# Reading a Binding Surface, One Mutant at a Time

The target is the DUF2917 domain-containing protein from Deltaproteobacteria bacterium ADurb.Bin510.

Target sequence: MPEIELKRNQVLRLKPGRYQVHSGCLWLTVRGQDLILEAGASCRLKGPVLAQALSATRLSLRPAPGGLRRLSLRVG

Starting nanobody, with each chain numbered sequentially as shown: QVQLVESGGGLVQAGGSLRLSCAASGSTFSDYKMGWYRQAPGKERELVAAISSRGNVIYYADSVKGRFTISRDNAKNTVYLQMNSLKPEDTAVYYCAALTFYSTERYWGQGTQVTVSS

Every structure here, and every verdict on binding, comes from computation and not from an experiment.

## 1. Tyrosine in place of Ser53

What happens when a small CDR2 residue becomes a large aromatic one? Against the reference, which for now is the starting design, the mutant is far less likely to bind, by the model, so the reference stays.

The binder's Ser53 makes only slight contact with the target's Asp34. Tyr53 reaches the target's Gly32 instead, resting against it and hydrogen-bonding to its backbone. On paper that is a gain, so the contacts don't explain the drop. Tyrosine's much greater size may carry a cost that a contact list doesn't show. A new hydrogen bond is no guarantee of a better interface.

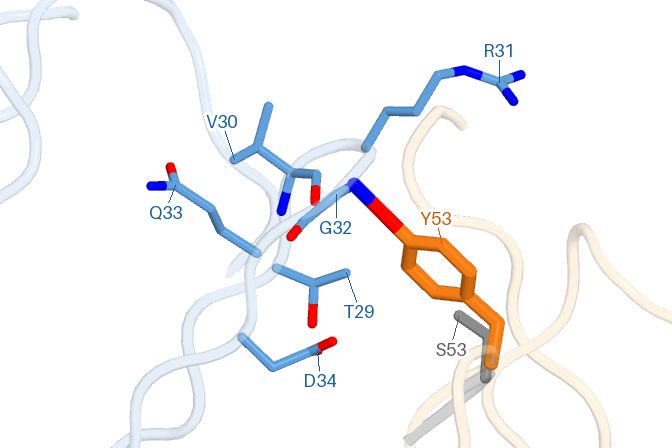
Tyrosine in place of Ser53, with the old side chain in gray, the new one in orange and target residues, including Gly32 and Asp34, in blue. The close-ups each come from a single predicted structure, whose polar contacts are dashed; the discussion ignores those that don't recur across predictions.

## 2. Tryptophan in place of Ile51

Can the neighboring CDR2 position take the largest side chain of all? Predicted binding is sharply reduced, and the starting design remains the reference.

Ile51 of the binder only grazes the target's Trp27. One might hope that tryptophan would turn this into a broad aromatic contact, but the model finds no placement of the mutant it can trust, so there are no new contacts to interpret. A plausible reading is that tryptophan is simply too bulky for this position. A weak contact is not always an invitation to fill space.

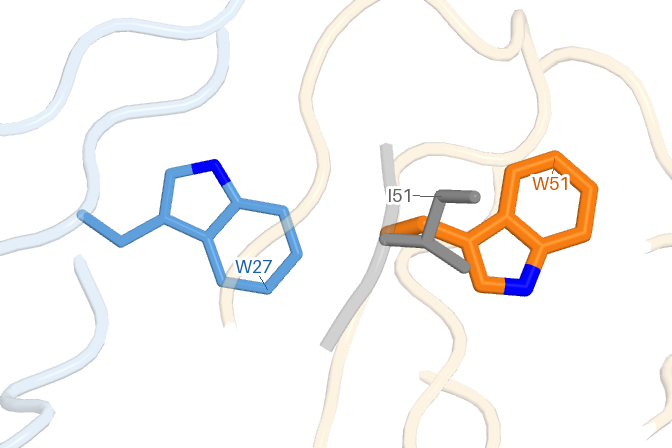
Tryptophan in place of Ile51, shown with the target's Trp27.

## 3. Methionine in place of Thr104 and proline in place of Arg106

What if two CDR3 residues change together, one becoming longer and more hydrophobic, the other rigid? The modelled interface deteriorates badly, and the reference is unchanged.

Met104 keeps Thr104's contacts with the target's Val11 and Leu12 and adds Arg13. At position 106 the change is a loss: Arg106 hydrogen-bonds to the backbone of the target's Asn9, while Pro106 has no lasting contact. Elsewhere, the binder's Phe101 gains Leu50, and its Lys33 loses a hydrogen bond to Thr29. Proline's side chain cannot hydrogen-bond, which probably contributes to the decline, but the pair doesn't reveal how much each mutation costs.

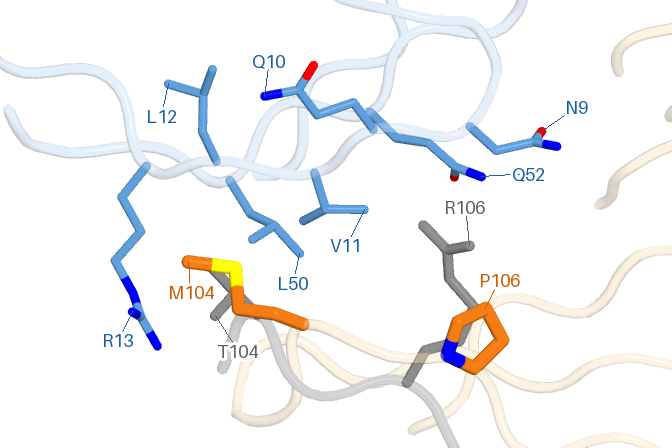
Methionine in place of Thr104 and proline in place of Arg106, with target residues including Asn9, Val11, Leu12 and Arg13.

## 4. Arginine in place of Ala50 and threonine in place of Tyr102

Would a long, charged side chain in CDR2 help, if a CDR3 tyrosine shrinks at the same time? This mutant is expected to have much lower affinity than the reference, which is kept.

Ala50 lies against the target's Trp27. Arg50 does too, and adds a hydrogen bond to Gln52. Yet the whole pose shifts, and the binder's Lys33 and Tyr37 both lose their own hydrogen bonds to Gln52. Arg54 also loses its bond to the backbone of Gly32. In CDR3, a faint contact between Tyr102 and the target's Arg13 gives way to an equally faint one between Thr102 and Leu50. Ser52 gains Trp27 and Tyr59 gains Cys25. Arginine seems to replace existing polar contacts more than it adds to them, though the two mutations cannot be separated.

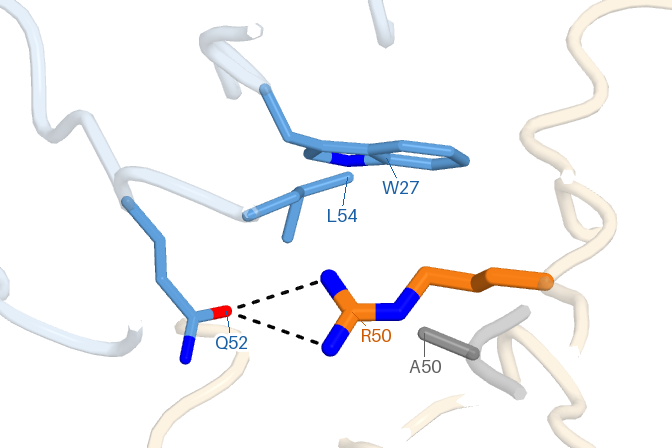
Arginine in place of Ala50, with the target's Trp27, Gln52 and Leu54.

## 5. Arginine in place of Tyr59

Does the CDR2 residue at position 59 need to be aromatic, or will any long side chain do? Predicted binding is weaker, plainly though not drastically, and the starting design is still the reference.

Tyr59 covers the target's Trp27 and Leu54. Arg59 keeps both and also touches Ile36, so reach is not what it lacks. Elsewhere, the binder's Tyr37 loses its hydrogen bond to Gln52. Arginine's positive charge is probably less at home than an aromatic ring on this largely hydrophobic patch. The kind of contact can matter as much as its extent.

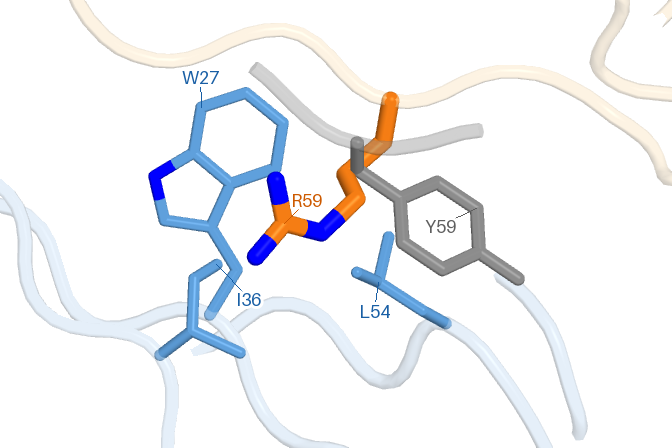
Arginine in place of Tyr59, with the target's Trp27, Ile36 and Leu54.

## 6. Tyrosine in place of Phe101 and tyrosine in place of Arg106

What do two tyrosines bring to CDR3? The modelled interface improves, and this mutant becomes the new reference.

At position 101 little appears to change: tyrosine, like phenylalanine, sits against the target's Thr29, Val30 and Arg31, while its backbone hydrogen-bonds to Arg13. Position 106 changes more. Tyr106 preserves Arg106's hydrogen bond to the backbone of Asn9, then adds contact with Val11 and a hydrogen bond to Gln52. Tyrosine is both aromatic and polar, which may suit this mixed part of the target. Even so, the two mutations arrive together, and this result alone cannot divide the credit.

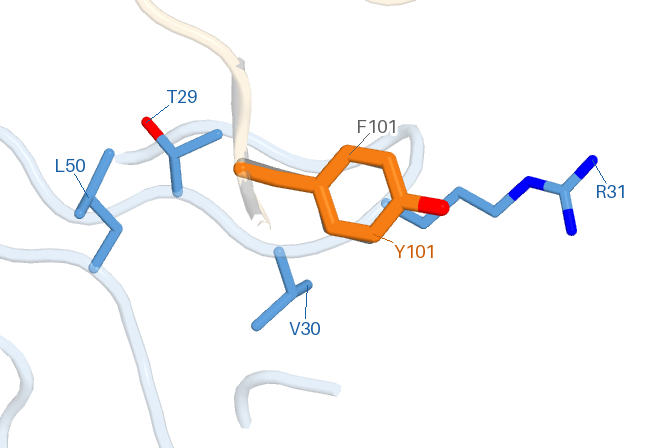
Tyrosine in place of Phe101, with the target's Thr29, Val30, Arg31 and Leu50.

## 7. Phenylalanine in place of Tyr101

Is the tyrosine at position 101 doing anything, or is its partner at 106 enough? Restoring phenylalanine makes the mutant less likely to bind, by the model, so the reference keeps both tyrosines.

This isolates position 101. Phe101 retains the backbone hydrogen bond to the target's Arg13 and the contact with Val30, but it trades Thr29 and Arg31 for Val49. The neighboring Tyr102 picks up a hydrogen bond to Arg31, which doesn't rescue the prediction. Tyrosine's added polarity may fit the polar residues here better than a purely hydrophobic ring does. With Tyr106 present, then, Tyr101 appears to contribute on its own.

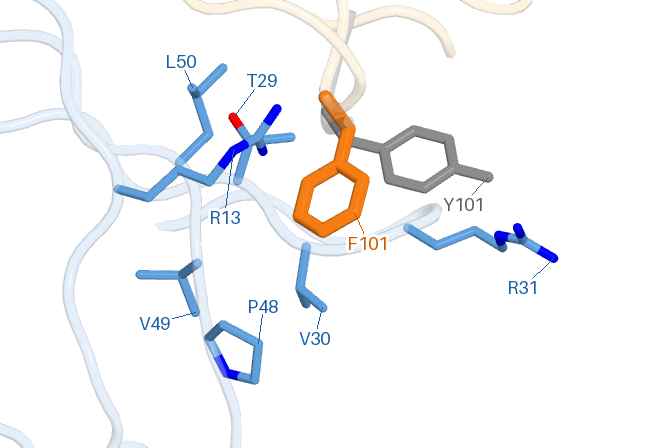
Phenylalanine in place of Tyr101, with target residues including Arg13, Thr29, Val30, Arg31 and Val49.

## 8. Lysine in place of Tyr59 and leucine in place of Tyr102

Could a different positive charge work at position 59, alongside a hydrophobic residue at 102? Predicted binding is essentially unchanged, and the reference is not replaced.

Like the tyrosine before it, Lys59 covers the target's Trp27 and Leu54. It also touches Ile36 and forms a salt bridge with Glu38. Meanwhile, the backbone hydrogen bond from Tyr102 to the target's Arg13 disappears, leaving Leu102 with only a glancing contact there. The binder's framework residue Leu47 gains Leu54. The opposite charges of Lys59 and Glu38 may offset losses elsewhere, but the pair shows only the net result.

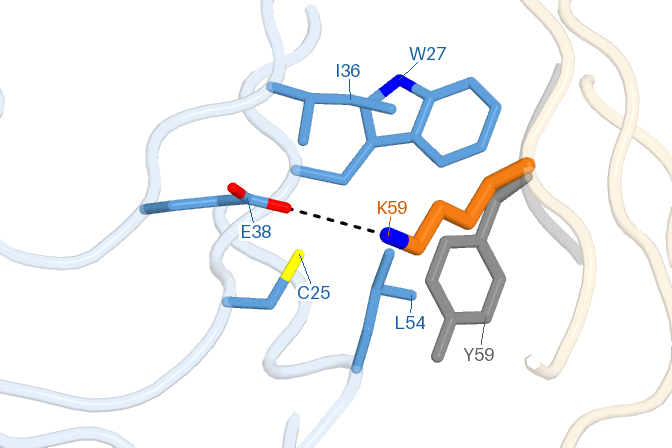
Lysine in place of Tyr59, with the target's Cys25, Trp27, Ile36, Glu38 and Leu54.

## 9. Phenylalanine in place of Tyr102 and aspartate in place of Tyr106

Can a negative charge in CDR3 exploit the target's nearby Arg8? It does, yet predicted binding is far weaker, and the reference stands.

Asp106 forms a salt bridge with Arg8 and a hydrogen bond with Asn9. In exchange, Tyr106's contacts with Val11 and Gln52 vanish, and Phe102 has no lasting hold on the target. The pose shifts as well: Lys33 loses Thr29, Tyr37 loses Gln52 and Ser52 loses Asp34. Tyr37 finds Arg8 and the backbone of Leu54, while Leu47 finds Cys25. One salt bridge probably cannot repay the loss of a broader mixed contact, though the mutation at 102 may share the blame.

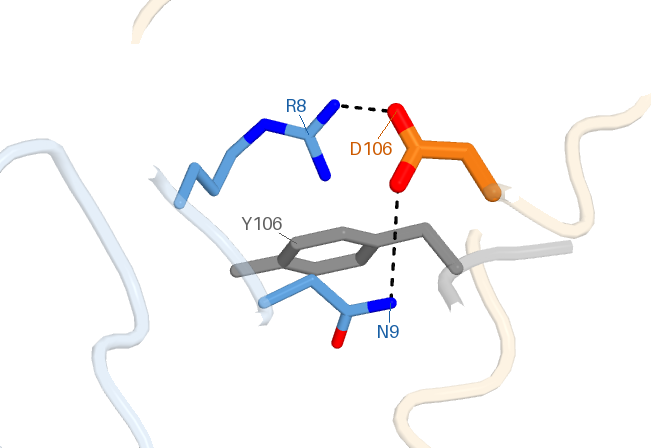
Aspartate in place of Tyr106, with the old binder laid onto the new pose and the target's Arg8 and Asn9 shown.

## 10. Glutamate in place of Tyr59 and leucine in place of Thr100

If lysine is tolerated at position 59, is glutamate? This pair is much less likely to bind, by the model, and the reference is retained.

The reference places Tyr59 on the target's Trp27 and Leu54, and Thr100 only lightly against Leu50. With both mutations in place, the model cannot settle on a reliable arrangement, so no replacement contacts can be read. A negative charge is an unlikely match for the hydrophobic surface under position 59, and that may be part of the trouble. Leucine at 100 comes along too, so its share remains unknown.

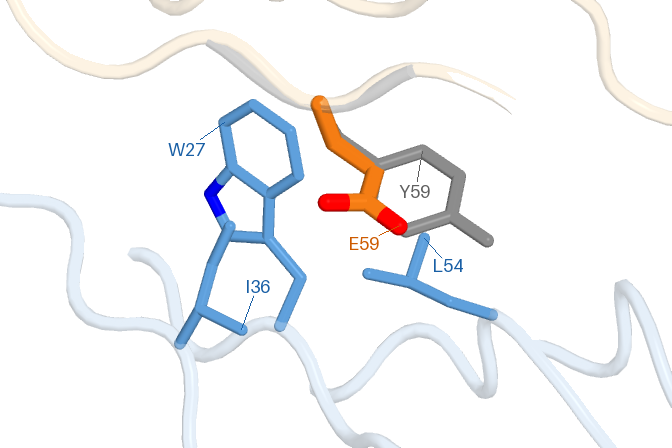
Glutamate in place of Tyr59, with the variant laid onto the earlier design's pose and the target's Trp27, Ile36 and Leu54 shown.

## 11. Threonine in place of Ser52 and leucine in place of Thr104

How much can two modest changes in size and polarity matter? Here, a great deal: the pair is expected to reduce affinity severely, and the reference holds.

Before the change, Ser52 in CDR2 touches the target's Asp34, and Thr104 in CDR3 lies against Val11 and Leu12. Afterward, the model offers no dependable pose, so neither new side chain can be assigned a contact. Leucine might seem a natural partner for Val11 and Leu12, but hydrophobic matching alone doesn't secure a good prediction. The contacts don't say which mutation is responsible.

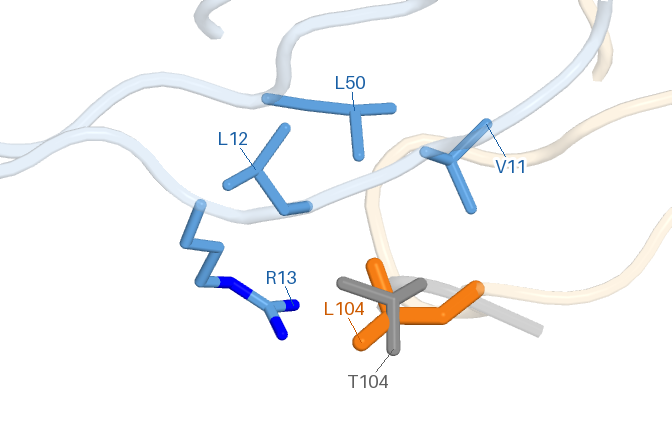
Leucine in place of Thr104, with the target's Val11, Leu12, Arg13 and Leu50.

## 12. Leucine in place of Arg54 and proline in place of Thr100

Is the hydrogen bond from Arg54 to the target indispensable? Perhaps not: predicted binding stays about level, and the reference is left as it is.

Arg54 bonds to the backbone of the target's Gly32 and rests against it. Leu54 keeps only the resting contact, as its hydrocarbon side chain cannot hydrogen-bond. Pro100, like Thr100, merely brushes Leu50. Other changes run both ways: Tyr106 settles against Gln52 but loses its bond to the backbone of Asn9, Lys33 loses Thr29, and Tyr101 loses Val30. The contacts don't explain why so many losses cost so little, and one mutation could be masking the other.

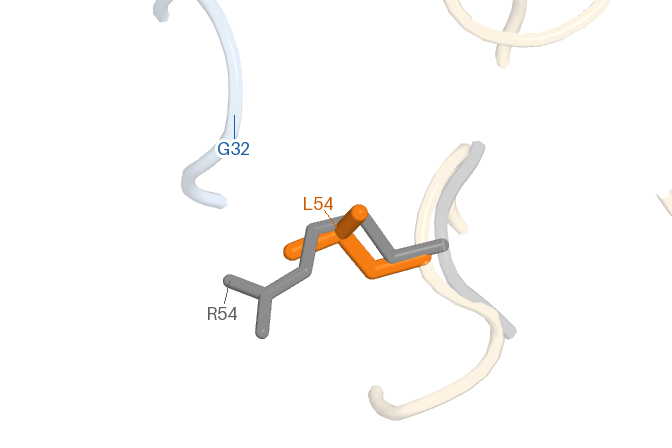
Leucine in place of Arg54, with the target's Gly32.

## 13. Tyrosine in place of Lys33 and threonine in place of Ser52

Could an aromatic residue in CDR1 do better against the target's Trp27 than lysine does? In this pairing, the modelled interface deteriorates severely, and the reference is again kept.

Lys33 does two jobs: it lies along Trp27, and it hydrogen-bonds to Thr29 and Gln52. Ser52 touches Asp34. Once both are replaced, no trustworthy pose emerges, so it is unclear whether Tyr33 could take over either job. Losing lysine's positive charge and long reach may hurt, but threonine at 52 is a second possible cause.

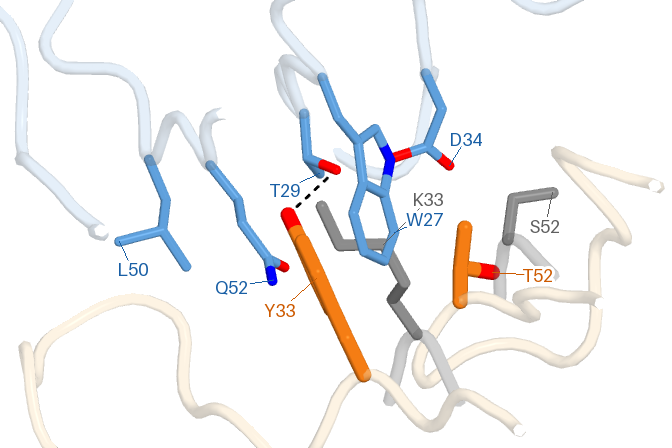
Tyrosine in place of Lys33 and threonine in place of Ser52, with the target's Trp27, Thr29, Asp34, Leu50 and Gln52.

## 14. Glycine in place of Ala50

What if a side chain that touches the target is simply removed? Predicted binding is improved, and the glycine mutant becomes the new reference.

Ala50 rests on the target's Trp27, whereas Gly50 scarcely meets it. No compensating contact appears elsewhere, so the listed contacts don't explain the improvement. This is a single mutation, so the predicted benefit does belong to it. What it teaches is modest: alanine's small contact with Trp27 is not essential, and losing a contact need not mean losing predicted affinity.

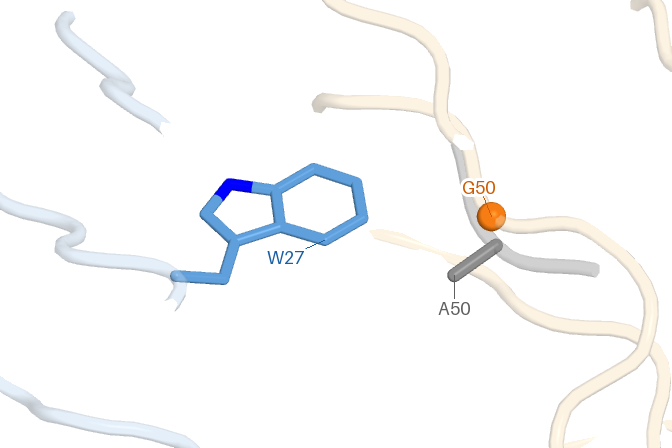
Glycine in place of Ala50, with the target's Trp27.

## 15. Phenylalanine in place of Leu99

Does a larger hydrophobic residue improve CDR3's grip? Predicted binding is far weaker, and the glycine-50 design remains the reference.

Leu99 sits among the target's Val11, Leu50 and Gln52. Phe99 keeps only Gln52, and the binder's Tyr106 loses its packing against Asn9. Phenylalanine is hydrophobic too, so hydrophobicity alone is not the issue. Its larger, flatter ring probably fits less well where leucine meets both Val11 and Leu50.

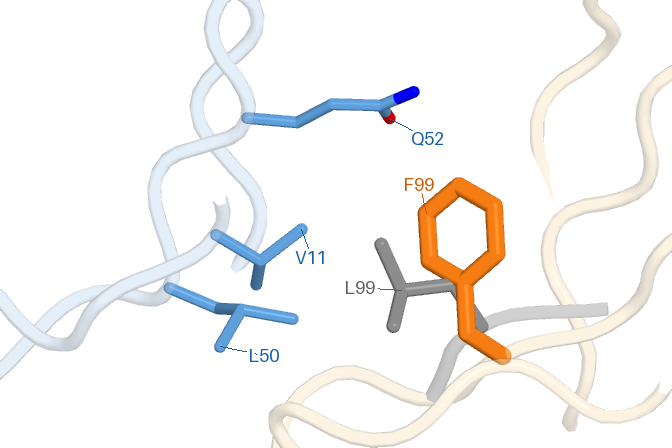
Phenylalanine in place of Leu99, with the target's Val11, Leu50 and Gln52.

## 16. Tryptophan in place of Gly50 and valine in place of Ile51

After glycine, what about the opposite extreme at position 50, with a slightly smaller neighbor? This pair is more likely to bind, by the model, and becomes the new reference.

Gly50 hardly touches the target's Trp27. Trp50 covers it and reaches Gln52, while Val51 keeps the same faint contact with Trp27 that Ile51 had. Tyr37 moves its hydrogen bond from Gln52 to Asn9 and rests there, and Tyr59 gains Cys25. Lys33 gives up Thr29, and the backbone of Arg45 gives up Asn9. Aromatic contact with Trp27 is a likely source of the gain, but valine's part has not been isolated.

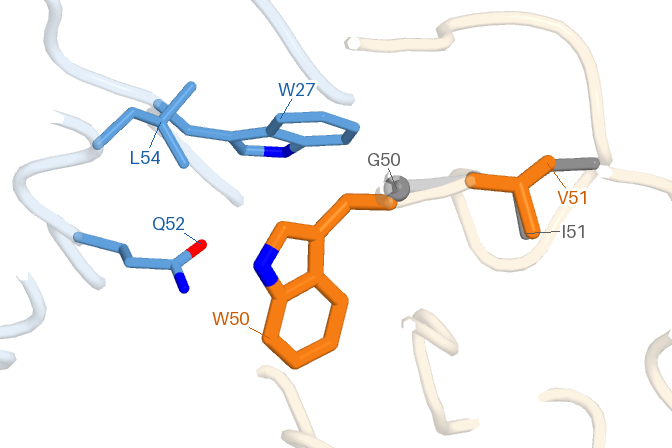
Tryptophan in place of Gly50 and valine in place of Ile51, with the target's Trp27, Gln52 and Leu54.

## 17. Threonine in place of Ser52 and histidine in place of Tyr102

Does threonine at position 52 fare better now that Trp50 is beside it? Combined with histidine at 102, it leaves predicted binding greatly reduced, and the reference survives.

Thr52 keeps Ser52's contacts with the target's Trp27 and Asp34. His102 loses Tyr102's backbone hydrogen bond to Arg13 and only skims that residue. Nearby, Tyr101 exchanges Arg31 for Thr29, and Arg54 no longer rests on Gly32. The lost backbone bond may contribute, but the leucine-102 pair loses it too without a net penalty, so it cannot be the whole explanation.

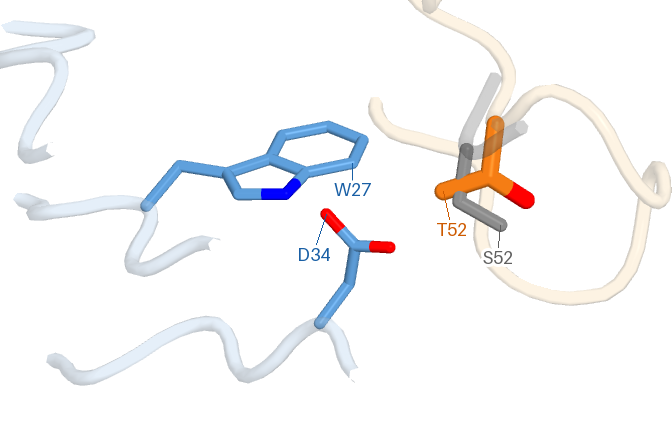
Threonine in place of Ser52, with the target's Trp27 and Asp34.

## What this target wants from a binder

The overall best is the design with Trp50, Val51, Tyr101 and Tyr106, which the model ranks far above the starting nanobody.

Final design: QVQLVESGGGLVQAGGSLRLSCAASGSTFSDYKMGWYRQAPGKERELVAWVSSRGNVIYYADSVKGRFTISRDNAKNTVYLQMNSLKPEDTAVYYCAALTYYSTEYYWGQGTQVTVSS

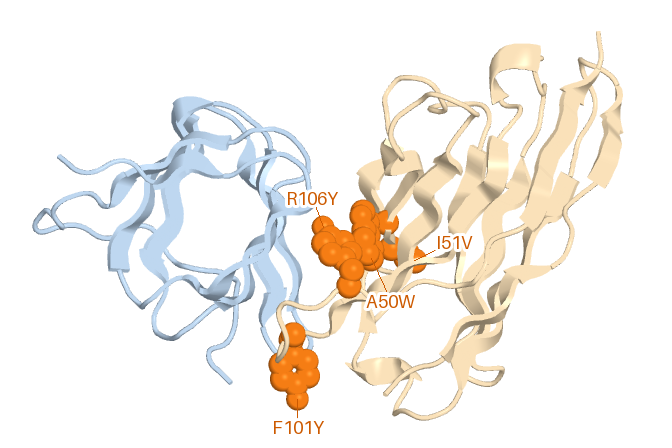
The whole final complex, with the target in pale blue, the binder in pale orange and the side chains that differ from the start as orange spheres.

The predictions favor a broad aromatic surface over the target's Trp27. Position 50 accepts glycine and does better still with tryptophan, provided valine is at 51; tryptophan at 51 itself is best avoided. At 59, tyrosine is the safest choice. Arginine is worse, lysine breaks even in a pair, and glutamate appears only in a pair that fails badly in the model.

In CDR3, the predictions favor leucine at 99, where it meets Val11, and tyrosine at 101, near Val30 and Arg31. Tyrosine also looks good at 106, where it joins Val11 to the polar Asn9 and Gln52, though its own share is not isolated. Proline and aspartate there belong to much weaker pairs.

Some positions are best left alone until tested singly. Lys33, Ser52 and Thr104 all make useful contacts, and every pair that alters them is predicted to be much weaker. Keep Ser53 small. Arg54 and Tyr102 seem more negotiable, since each changes in one pair without net loss, though Tyr102 also changes in pairs that do badly.

Above all, the predictions favor side chains that suit their surroundings over those that merely add a contact: aromatic over Trp27, compact and hydrophobic near Val11, and both aromatic and polar where the surface is mixed.